# An antibody Fv against an Actinomycetes pyridoxamine 5'-phosphate oxidase domain protein

The target was the pyridoxamine 5'-phosphate oxidase N-terminal domain-containing protein from Actinomycetes.

Target sequence: MTAVIPDSAFGARVRGRLARERVIWLTTVGADGTPQPNPVWFLWEGGDSLLIYNRANARRLAHLRRGPQVSLHFDTDGAGGDVVVFKGEARILEGHLLAGGVPGYIGKYRDQIAGWGVEKFEQDYPIAMRVRLISLRGF

Starting Fv, with VH and VL each numbered sequentially: VH: EVQLVESGAEVKKPGSSVKVSCKASGYTFTSYDMHWVRQAPGQGLEWMGGILLIVKFPYYAQKFQGRVTITADESTSTAYMELSSLRSEDTAVYYCARVDYKEYDYMDVWGQGTTVTVSS VL: QSALTQPASVSGSLGQSVTISCTGTSSDVEAYGYVSWYQQHPGKAPNLMIYEKYRASGVSNRFSGSKSGNTASLTISGLQAEDEADYYCSSSKYGVNVVFGGGTKLTVL

Computed backbone of the complex, before any changes:
């Protein structure tokens, strides 16, 4: 299976953005077929895996019952350059993998979580979603 | 002046515990992480763990999981590392190091080191 | 096991340049982590020299750092006697994924 992120200058830039960017746009498809983009926090777990935490009542969770296909993209450079777009498949993780059990996630978002604290963040965003990256396009 | 001052040398018997302190001064204690790195005689640097002070979240290298406890007292700007079930291979110099994490991750200020000797 | 490999030793003559390599065992580790370099003289604590491409405060511009793919490099130009020390690279991400290289002894001839 060929790696989703190529071993190239573009691939190196994409890996850097996955490691350092705090927000990615996750697009799911609503019941009426309308694409619904939302900015989300994410942890790149290496390879083709992203971890996203959700509110228990987030509408995107219901969208995934219709199918796992999602799109993800970063903001551009402001002029339409530095484009990174993924196709992915999302699944809701069963069991209680709370953010406090994922040290990389806590470390990545410590400044943003500090006002809440880890425990309150876990209460507000208890639902783990993992996205498997399928393909990448951009420049 | 930013400083990290560690507690004095320790001589310990196998099976006991040691608790090293690291007193910070000259900066806002909770705005940086505090990490612990050890160095056995003639060996390289080995990361043991740290504490993300802004969220009070300790984290440990897998090798030390279950034996190390890292804590901090914000009122005294002091971090602590406790290593239990000591063995002779735990003989080392133990450093605390402040980590600046705002743009990058790097250990910009180090304590002077605490020598811990484990002997029977 | 360590994720970062350094040569055990390097040497150079006064006034020359040397480069110390630091290679990750996994491309994801190097792509994710911030690389930093530390100098350690015998009996002393390590000192930060380089973080990513930047010099720490007070560090001579004879020291420079670079990263390409899975390899980071520390280059020391205009070697001086006081540069003789041990040098460690480190990769760190999110404050929870820290690894050190095995260290490189620099000898100035």
């Amino acid at each position: 299976m060929t790696a989703v992120i190529p071993d190239s200058a573009f691939g190196a830039r994409v890996r850097g953005r996955l490691a350092r960017e705090r927000v990615i746009w996750l697009t799911t498809v609503g019941a009426d077929g309308t694409p619904q983009p939302n900015p989300v926090w994410f942890l790149w777990e290496g390879g083709d895996s992203l971890l996203i935490y959700n509110r228990a009542n987030a509408r995107r969770l219901a969208h995934l019952r219709r199918g796992p296909q999602v799109s993800l993209h970063f903001d551009t450079d402001g002029a339409g350059g530095d484009v990174v777009v993924f196709k992915g498949e999302a699944r809701i993780l069963e069991g209680h993998l709370l953010a406090g059990g994922v040290p990389g996630y806590i470390g990545k978002y410590r400044d943003q979580i500090a006002g809440w604290g880890v425990e309150k963040f876990e209460q507000d965003y208890p639902i783990a979603m993992r996205v498997r990256l399928i393909s990448l396009r951009g420049f | 002046e930013v400083q990290l001052v560690e507690s004095g040398a320790e001589v310990k018997k196998p099976g006991s515990s040691v608790k090293v302190s690291c007193k910070a001064s000259g900066y806002t204690f909770t705005s940086y992480d505090m990490h612990w790195v050890r160095q056995a005689p003639g060996q390289g640097l080995e990361w043991m763990g740290g504490i993300l002070l802004i969220v009070k979240f300790p984290y440990y290298a897998q090798k030390f999981q279950g034996r190390v406890t890292i804590t901090a007292d914000e009122s005294t700007s002091t971090a602590y590392m406790e290593l239990s079930s000591l063995r002779s291979e735990d003989t080392a110099v133990y450093y605390c190091a402040r980590v600046d994490y705002k743009e990058y991750d790097y250990m910009d200020v180090w304590g002077q080191g605490t020598t811990v000797t484990v002997s029977s | 096991q360590s994720a970062l490999t350094q040569p055990a030793s390097v040497s150079g003559s006064l006034g020359q340049s040397v480069t110390i390599s630091c290679t990750g065992t996994s491309s994801d580790v190097e792509a994710y982590g911030y690389v930093s370099w530390y100098q350690q003289h015998p009996g002393k604590a390590p000192n930060l020299m380089i973080y990513e491409k930047y010099r720490a405060s007070g560090v001579s511009n004879r020291f420079s750092g670079s990263k390409s793919g899975n390899t980071a490099s520390l280059t020391i130009s205009g070697l001086q006697a006081e540069d003789e020390a041990d040098y460690y690279c480190s990769s760190s991400k999110y404050g929870v994924n820290v690894v050190f290289g095995g260290g490189t002894k620099l000898t100035v001839l």

All the structures and binding outcomes here were computed, and none was measured.

## Around target Arg110 and Arg20

The first round paired VH Asp105Glu with VL Tyr34Phe. VH Asp105, in CDR-H3, had no lasting contact with the target, while VL Tyr34, in CDR-L1, lay against target Arg20 and hydrogen-bonded to it. The variant was predicted to bind more avidly than the start and became the incumbent, with both swaps carried forward.

VH Glu105 formed a salt bridge with target Arg110, and VL Phe34 stayed against target Arg20 without the hydrogen bond. The extra methylene probably brought the carboxylate within reach of the arginine, although neither swap was tested alone.

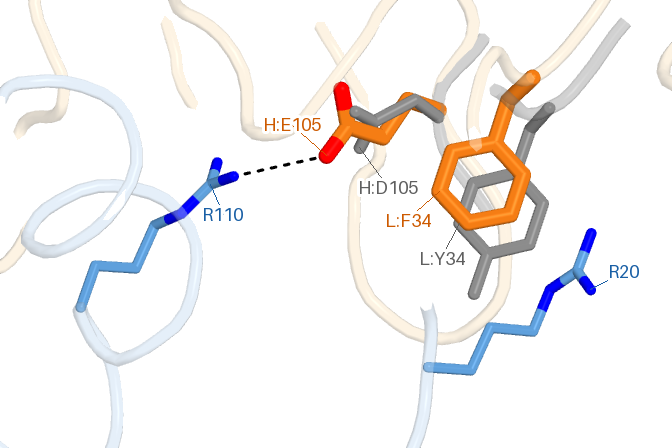
VL Tyr34Phe and VH Asp105Glu, with old side chains in gray, new ones in orange, and target Arg20 and Arg110 in blue. Only one of the repeated predictions is pictured each time, with dashes for its possible hydrogen bonds; the discussion ignores those that don't recur across predictions.

Round two combined VL Ala31Gln with VL Tyr94Glu. The alanine, in CDR-L1, touched target Arg15 and Trp44. The tyrosine, in CDR-L3, nestled against target Leu43, Gly104, Gly107 and Lys108, hydrogen-bonded to the backbone of Ala19, and made a backbone hydrogen bond with Arg110. With these swaps the modelled complex was far less stable, and the incumbent stood.

No reliable binding pose emerged. Putting a carboxylate where an aromatic ring had been sheltered could be costly, but the glutamine may have contributed.

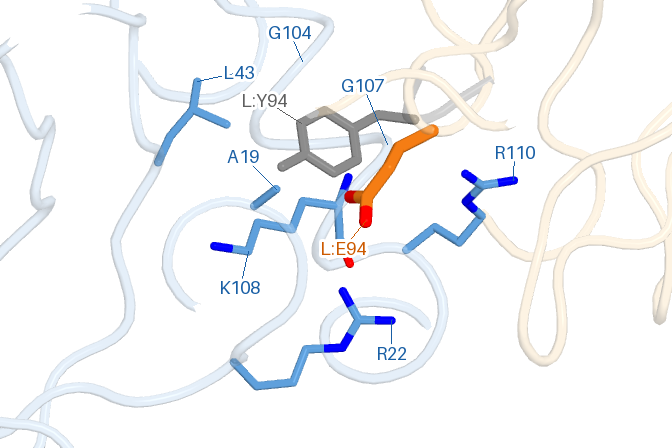
VL Tyr94Glu laid onto the earlier design's pose, near target Ala19, Leu43, Gly104, Gly107 and Lys108.

## CDR-H3 and the light-chain loops

Round three made the single swap VH Lys102Asn, at a CDR-H3 lysine that formed a salt bridge with target Asp111. Its predicted effect was to reduce binding sharply, so the lysine stayed.

The variant could not be placed on the target with confidence. A shorter, neutral amide cannot supply the ion pair, but an effect on the loop's conformation was also possible.

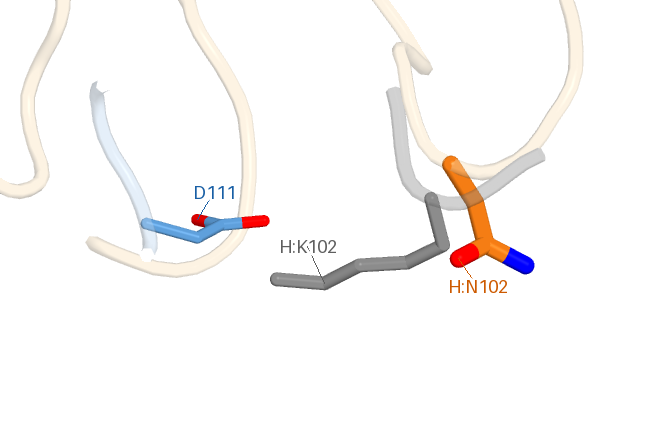
VH Lys102Asn with target Asp111.

Round four tried VL Phe34Asp and VL Tyr94Asn. The phenylalanine rested on target Arg20, and the tyrosine occupied its niche between target Ala19, Leu43 and the helix bearing Gly104 and Gly107. Once both were replaced, the binder was expected to grip far more loosely than the incumbent, and neither swap was kept.

There was no trustworthy pose to inspect. Both swaps traded a broad ring for a small polar group, so lost packing was a reasonable suspect, even with an acid offered to the arginine.

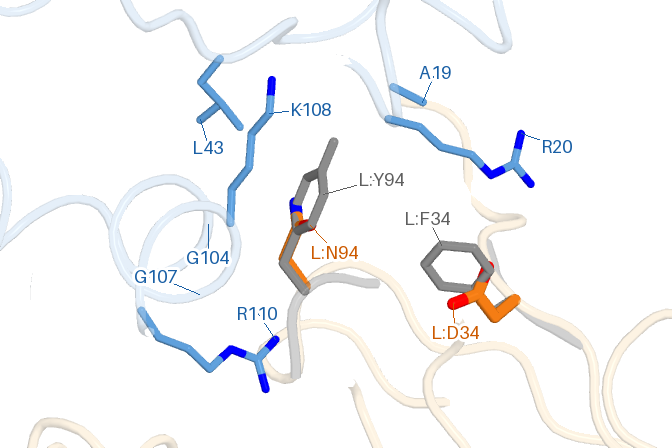
VL Tyr94Asn and VL Phe34Asp laid onto the earlier design's pose, near target Ala19, Arg20, Leu43 and Gly107.

Round five tested VH Tyr101Asn. This CDR-H3 tyrosine lay across target Arg110 and Asp111 and hydrogen-bonded to the aspartate. The computed outcome was a large loss of engagement, and the swap was dropped.

The asparagine only grazed target Arg110. The neighbouring salt bridge from VH Lys102 to target Asp111 disappeared, as did a like-charge approach between framework VL Lys67 and target Arg20. The ring probably provided reach and surface that asparagine lacked, and may have steadied the loop.

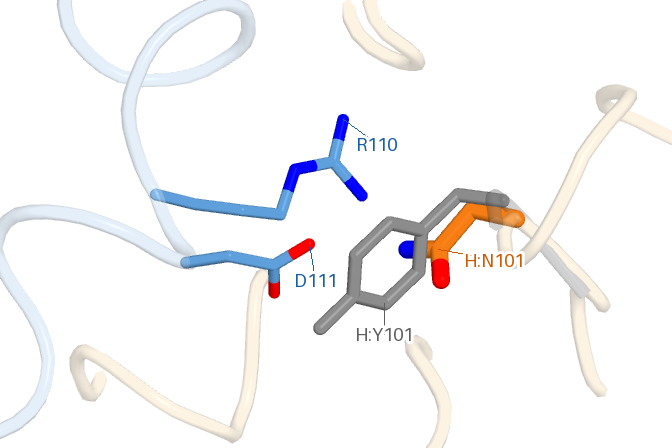
VH Tyr101Asn with target Arg110 and Asp111.

Round six introduced VL Lys93Ile in CDR-L3, where the lysine had no consistent partner on the target. The variant was predicted to bind more avidly than the incumbent and took its place.

The isoleucine settled against target Ala19, and the CDR-L1 contacts rearranged. VL Val29 reached target Trp44, VL Tyr32 exchanged target Ala19 for Arg15 and Gly16, and VL Ala31 left target Arg15. A nonpolar side chain plausibly suited an alanine flanked by arginines better than another positive charge did. The salt bridge from VH Lys102 to target Asp111 was lost here too, so that pair alone may not explain round three.

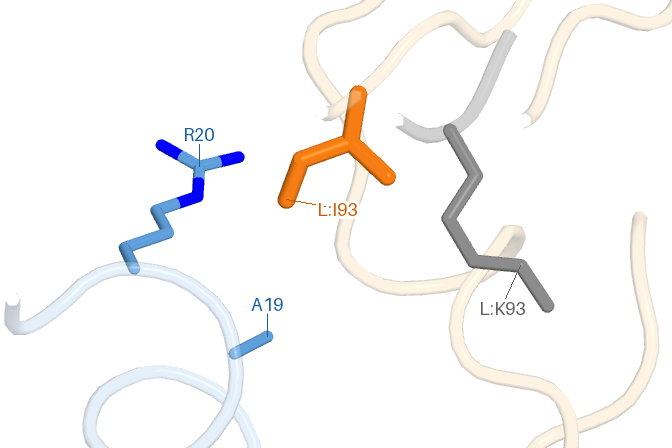
VL Lys93Ile with target Ala19 and Arg20.

## CDR-H2 and the light-chain contacts

Round seven brought together VH Leu52His and VL Glu52Trp. The leucine, in CDR-H2, leaned on target Arg110, and the glutamate, in CDR-L2, formed a salt bridge with target Arg20. With this pair the complex was predicted to be far less stable, and the incumbent remained.

The histidine touched target Gly107 and Arg110 and hydrogen-bonded to the latter, while the tryptophan lay against target Arg20. VL Ser26 gained a backbone hydrogen bond to target Arg15, but VL Gly33 lost one to target Arg20. VH Val55 and VH Tyr59 also came away from target Arg110 and Pro103, respectively. Losing the charge partner of target Arg20 may have outweighed the new contacts, though disturbed CDR-H2 packing could equally have mattered.

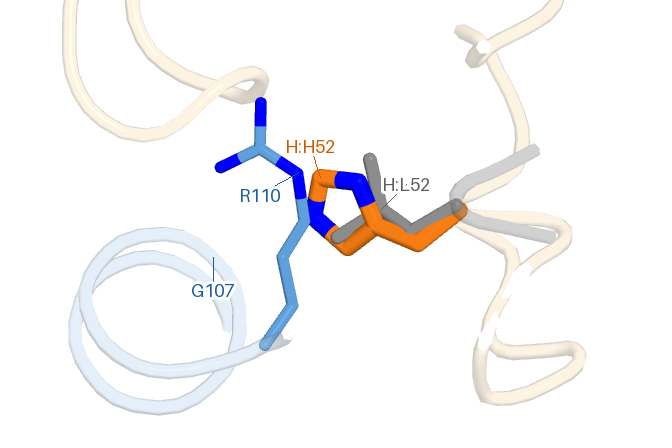
VH Leu52His with target Gly107 and Arg110.

Round eight made VH Val55Ile, at a CDR-H2 valine that sat on target Arg110, Ile113 and Ala114. It did essentially nothing to predicted binding, and the valine was retained.

The isoleucine kept target Arg110 and Ala114, gave up Ile113, and reached Ile106 and Val118. VL Tyr94 also regained its backbone hydrogen bond with target Arg110. This largely nonpolar patch apparently accommodated one more carbon without rewarding it.

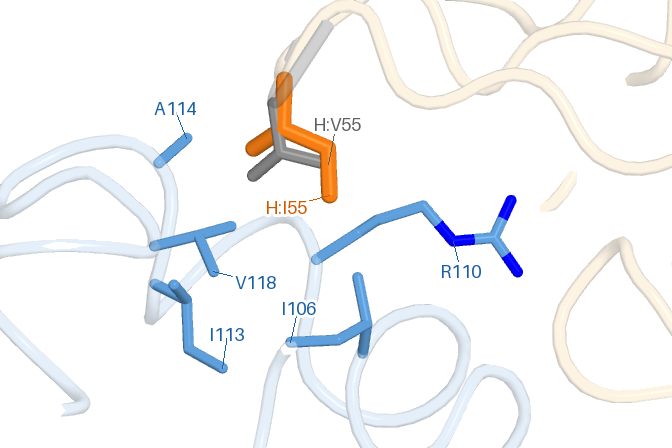
VH Val55Ile with target Ile106, Arg110, Ile113, Ala114 and Val118.

Round nine combined VH Leu52Arg with VL Val29Leu. The original residues touched target Arg110 and Trp44, respectively. After these swaps the binder was expected to hold the target far more loosely, and both were set aside.

The variant had no dependable pose. An arginine beside target Arg110 would invite repulsion and crowding, though the larger leucine in CDR-L1 could not be cleared of blame.

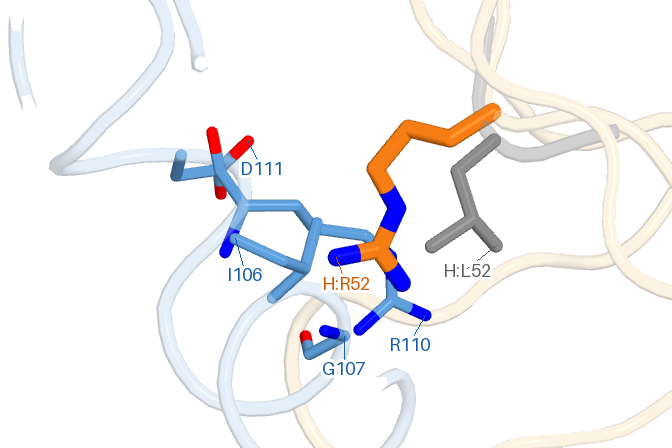
VH Leu52Arg laid onto the earlier design's pose, near target Ile106, Gly107, Arg110 and Asp111.

Round ten paired VH Phe57Met with VL Tyr94Ala. The CDR-H2 phenylalanine covered target Pro103 and Ile106, and the tyrosine met the same helix at Gly104, Gly107 and Lys108. The predicted result for engagement was a heavy loss, leaving the incumbent unchanged.

How this variant would sit on the target was uncertain. Glycines leave a helix surface open to a flat ring, and alanine probably could not fill that space. Methionine may also have been a poorer match for the proline.

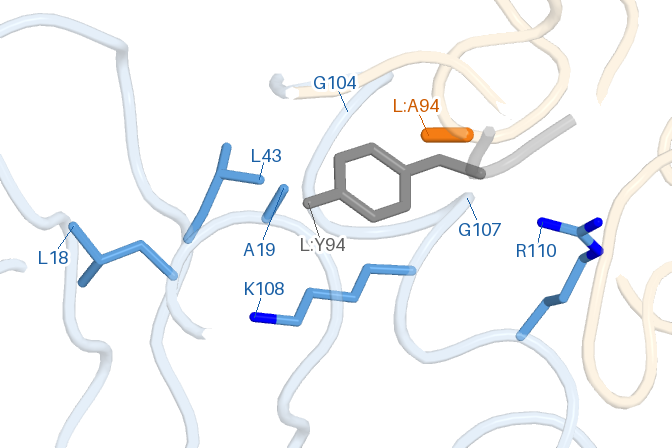
VL Tyr94Ala with target Ala19, Leu43, Gly104, Gly107 and Lys108.

## The neighbours of the two arginines

Round eleven made VH Val99Leu and VL Phe34Tyr, the latter restoring the starting residue. The CDR-H3 valine had no persistent target contact, and the phenylalanine lay on target Arg20. The variant was predicted to bind more avidly and became the incumbent, carrying both swaps.

VH Leu99 just brushed target Arg110, and VL Tyr34 rested on target Arg20 without its original hydrogen bond. Elsewhere, VL Asp28 met target Gly46 and hydrogen-bonded to the backbone of Gly47, while VL Tyr32 recovered target Ala19. Contacts at the swapped positions explained little. The benefit may have come from a subtle reseating of the loops, and could not be assigned to either swap.

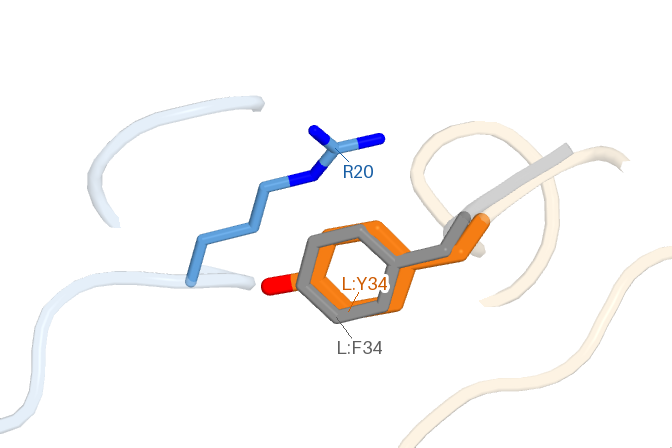
VL Phe34Tyr with target Arg20.

Round twelve tested VH Asp33Gly, at a CDR-H1 aspartate that formed a salt bridge with target Arg110. With glycine there, the modelled complex was less stable, so the aspartate stayed.

The glycine made no sustained contact. VH Tyr101 lost its packing and hydrogen bond with target Asp111 and gained a backbone hydrogen bond with Arg110. VL Asp28 slipped off target Gly46, while VL Tyr94 added packing against target Ala19. The aspartate probably both balanced the arginine's charge and helped organize its surroundings.

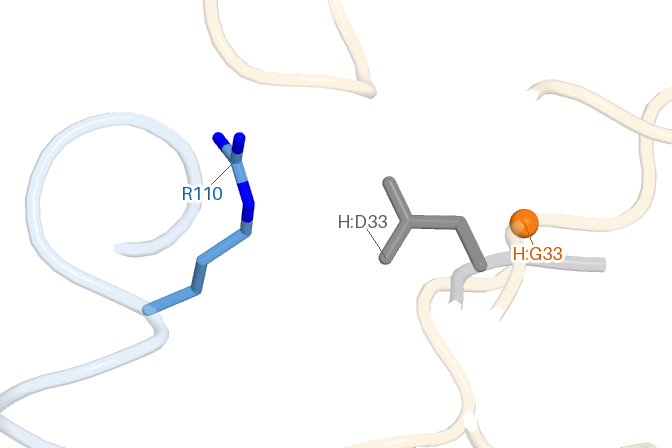
VH Asp33Gly with target Arg110.

## The target surface from Gly104 to Val118

Round thirteen joined VH Ile54Asp to VL Tyr94Leu. The CDR-H2 isoleucine contacted target Arg110 and Ala114, and the tyrosine still filled its niche, hydrogen-bonded to the backbone of target Ala19. Together the swaps greatly reduced predicted binding, and neither went forward.

No convincing pose was obtained. Leucine is hydrophobic but has neither a flat face nor a hydroxyl, and aspartate would be a poor partner for target Ala114. Either mismatch might have been enough.

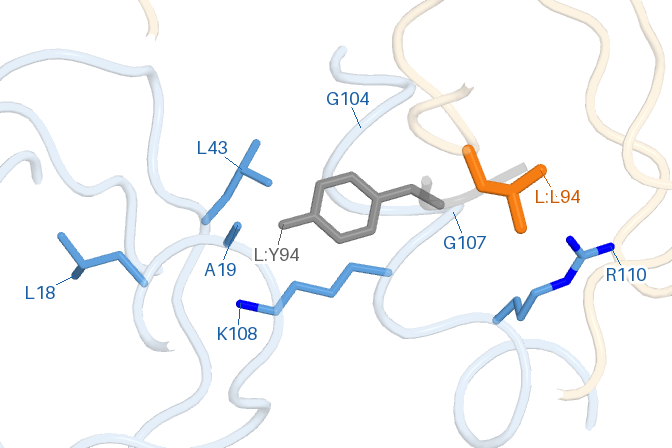
VL Tyr94Leu with target Leu18, Ala19, Leu43, Gly104 and Gly107.

Round fourteen tried VL Ser27Asp with VL Tyr94Asp. The CDR-L1 serine skimmed target Arg15 and Trp44, whereas the tyrosine spanned target Ala19, Leu43 and the Gly104 helix. Once these swaps were made, the expected grip was far looser, and the incumbent held.

The binding geometry was again unresolved. Given how little the serine touched, a short, charged group in the tyrosine's niche seemed the likelier cause, though the pairing left that unproven.

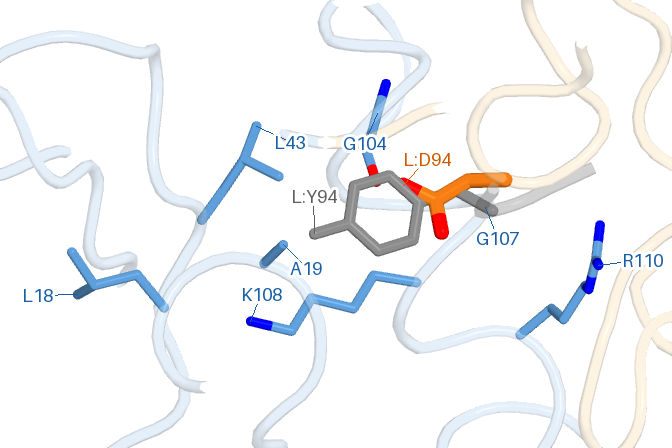
VL Tyr94Asp with target Ala19, Leu43, Gly104, Gly107 and Lys108.

Round fifteen made VH Val55Phe, at the valine resting on target Arg110, Ile113 and Ala114. The computed outcome was a large loss of engagement, and the swap was discarded.

The phenylalanine kept those partners and added target Ile106 and Val118, and VL Tyr94 picked up its backbone hydrogen bond with target Arg110. However, VH Leu52 left target Arg110, and VH Tyr101 lost its hold on target Asp111. Since isoleucine had been tolerated, the ring probably exceeded the available room and made its contacts at its neighbours' expense.

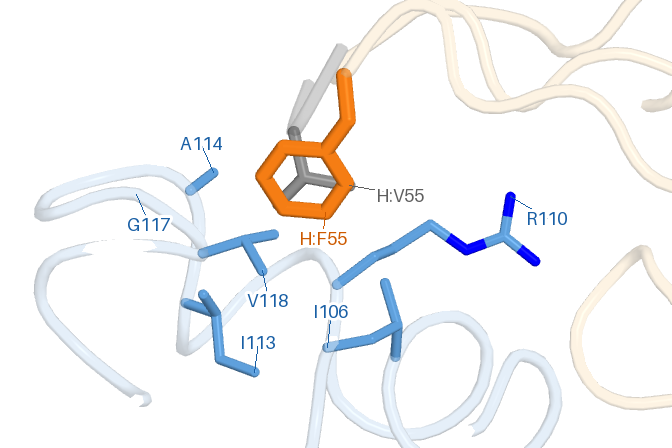
VH Val55Phe with target Ile106, Arg110, Ile113, Ala114 and Val118.

Round sixteen combined VH Glu105Pro with VL Tyr94Gly. The glutamate formed a salt bridge with target Arg110, and the tyrosine lay against target Leu43, Gly104, Gly107 and Lys108. The variant was predicted to bind far less avidly than the incumbent and was not kept.

The proline had no regular target contact, and the glycine offered only a backbone hydrogen bond with target Arg110. The pose shifted, separating VH Val55 from target Ala114, VH Phe57 from target Ile106, and VL Asp28 from target Gly46. Removing a charge pair and an aromatic anchor together probably unseated both domains.

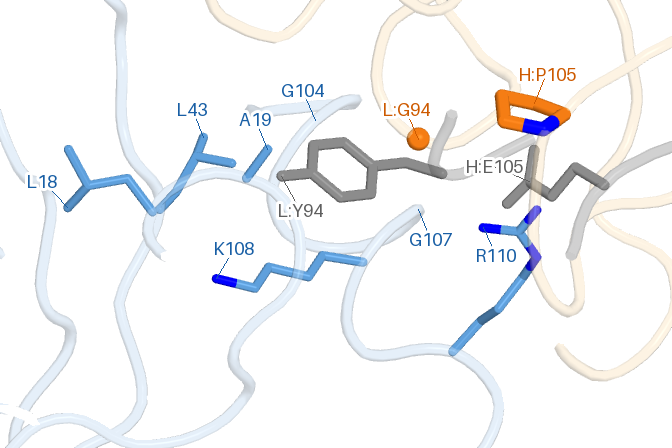
VL Tyr94Gly and VH Glu105Pro with target Ala19, Leu43, Gly104, Gly107 and Arg110.

## The whole interface

The best design in the series came from round eleven. It differed from the start by VH Val99Leu, VH Asp105Glu and VL Lys93Ile, and was predicted to bind far better, with a confidently modelled interface.

Final sequence: VH: EVQLVESGAEVKKPGSSVKVSCKASGYTFTSYDMHWVRQAPGQGLEWMGGILLIVKFPYYAQKFQGRVTITADESTSTAYMELSSLRSEDTAVYYCARLDYKEYEYMDVWGQGTTVTVSS VL: QSALTQPASVSGSLGQSVTISCTGTSSDVEAYGYVSWYQQHPGKAPNLMIYEKYRASGVSNRFSGSKSGNTASLTISGLQAEDEADYYCSSSIYGVNVVFGGGTKLTVL

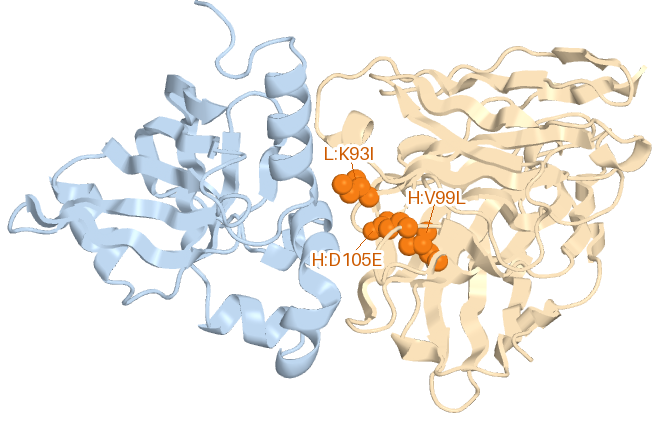
The whole final complex, with the target in pale blue, the binder in pale orange, and side chains that differ from the start as orange spheres.

The predictions favored surrounding target Arg110 with acids at VH 33 and VH 105, aliphatic residues at VH 52, 54 and 55, and a tyrosine at VH 101 that also reached target Asp111. Valine or isoleucine suited VH 55, while VH Phe57 and VH Tyr59 covered target Pro103. Lysine was preferred to asparagine at VH 102, although its salt bridge was absent from the final model.

On the light chain, they favored isoleucine at VL 93 against target Ala19, with an aromatic ring at VL 34 and an acid at VL 52 beside target Arg20. VL Asp28, Val29 and Tyr32 extended the interface around target Trp44. VL Tyr94 looked like an anchor, since every variant lacking it fared far worse, though each also carried a second swap.

The predictions argued against shrinking the interface aromatics, removing the acids beside the target's arginines, or putting a bulky ring at VH 55. Less certainly, they disfavored histidine or arginine at VH 52. A side chain that touched more of the target was no advantage when its neighbours lost their hold.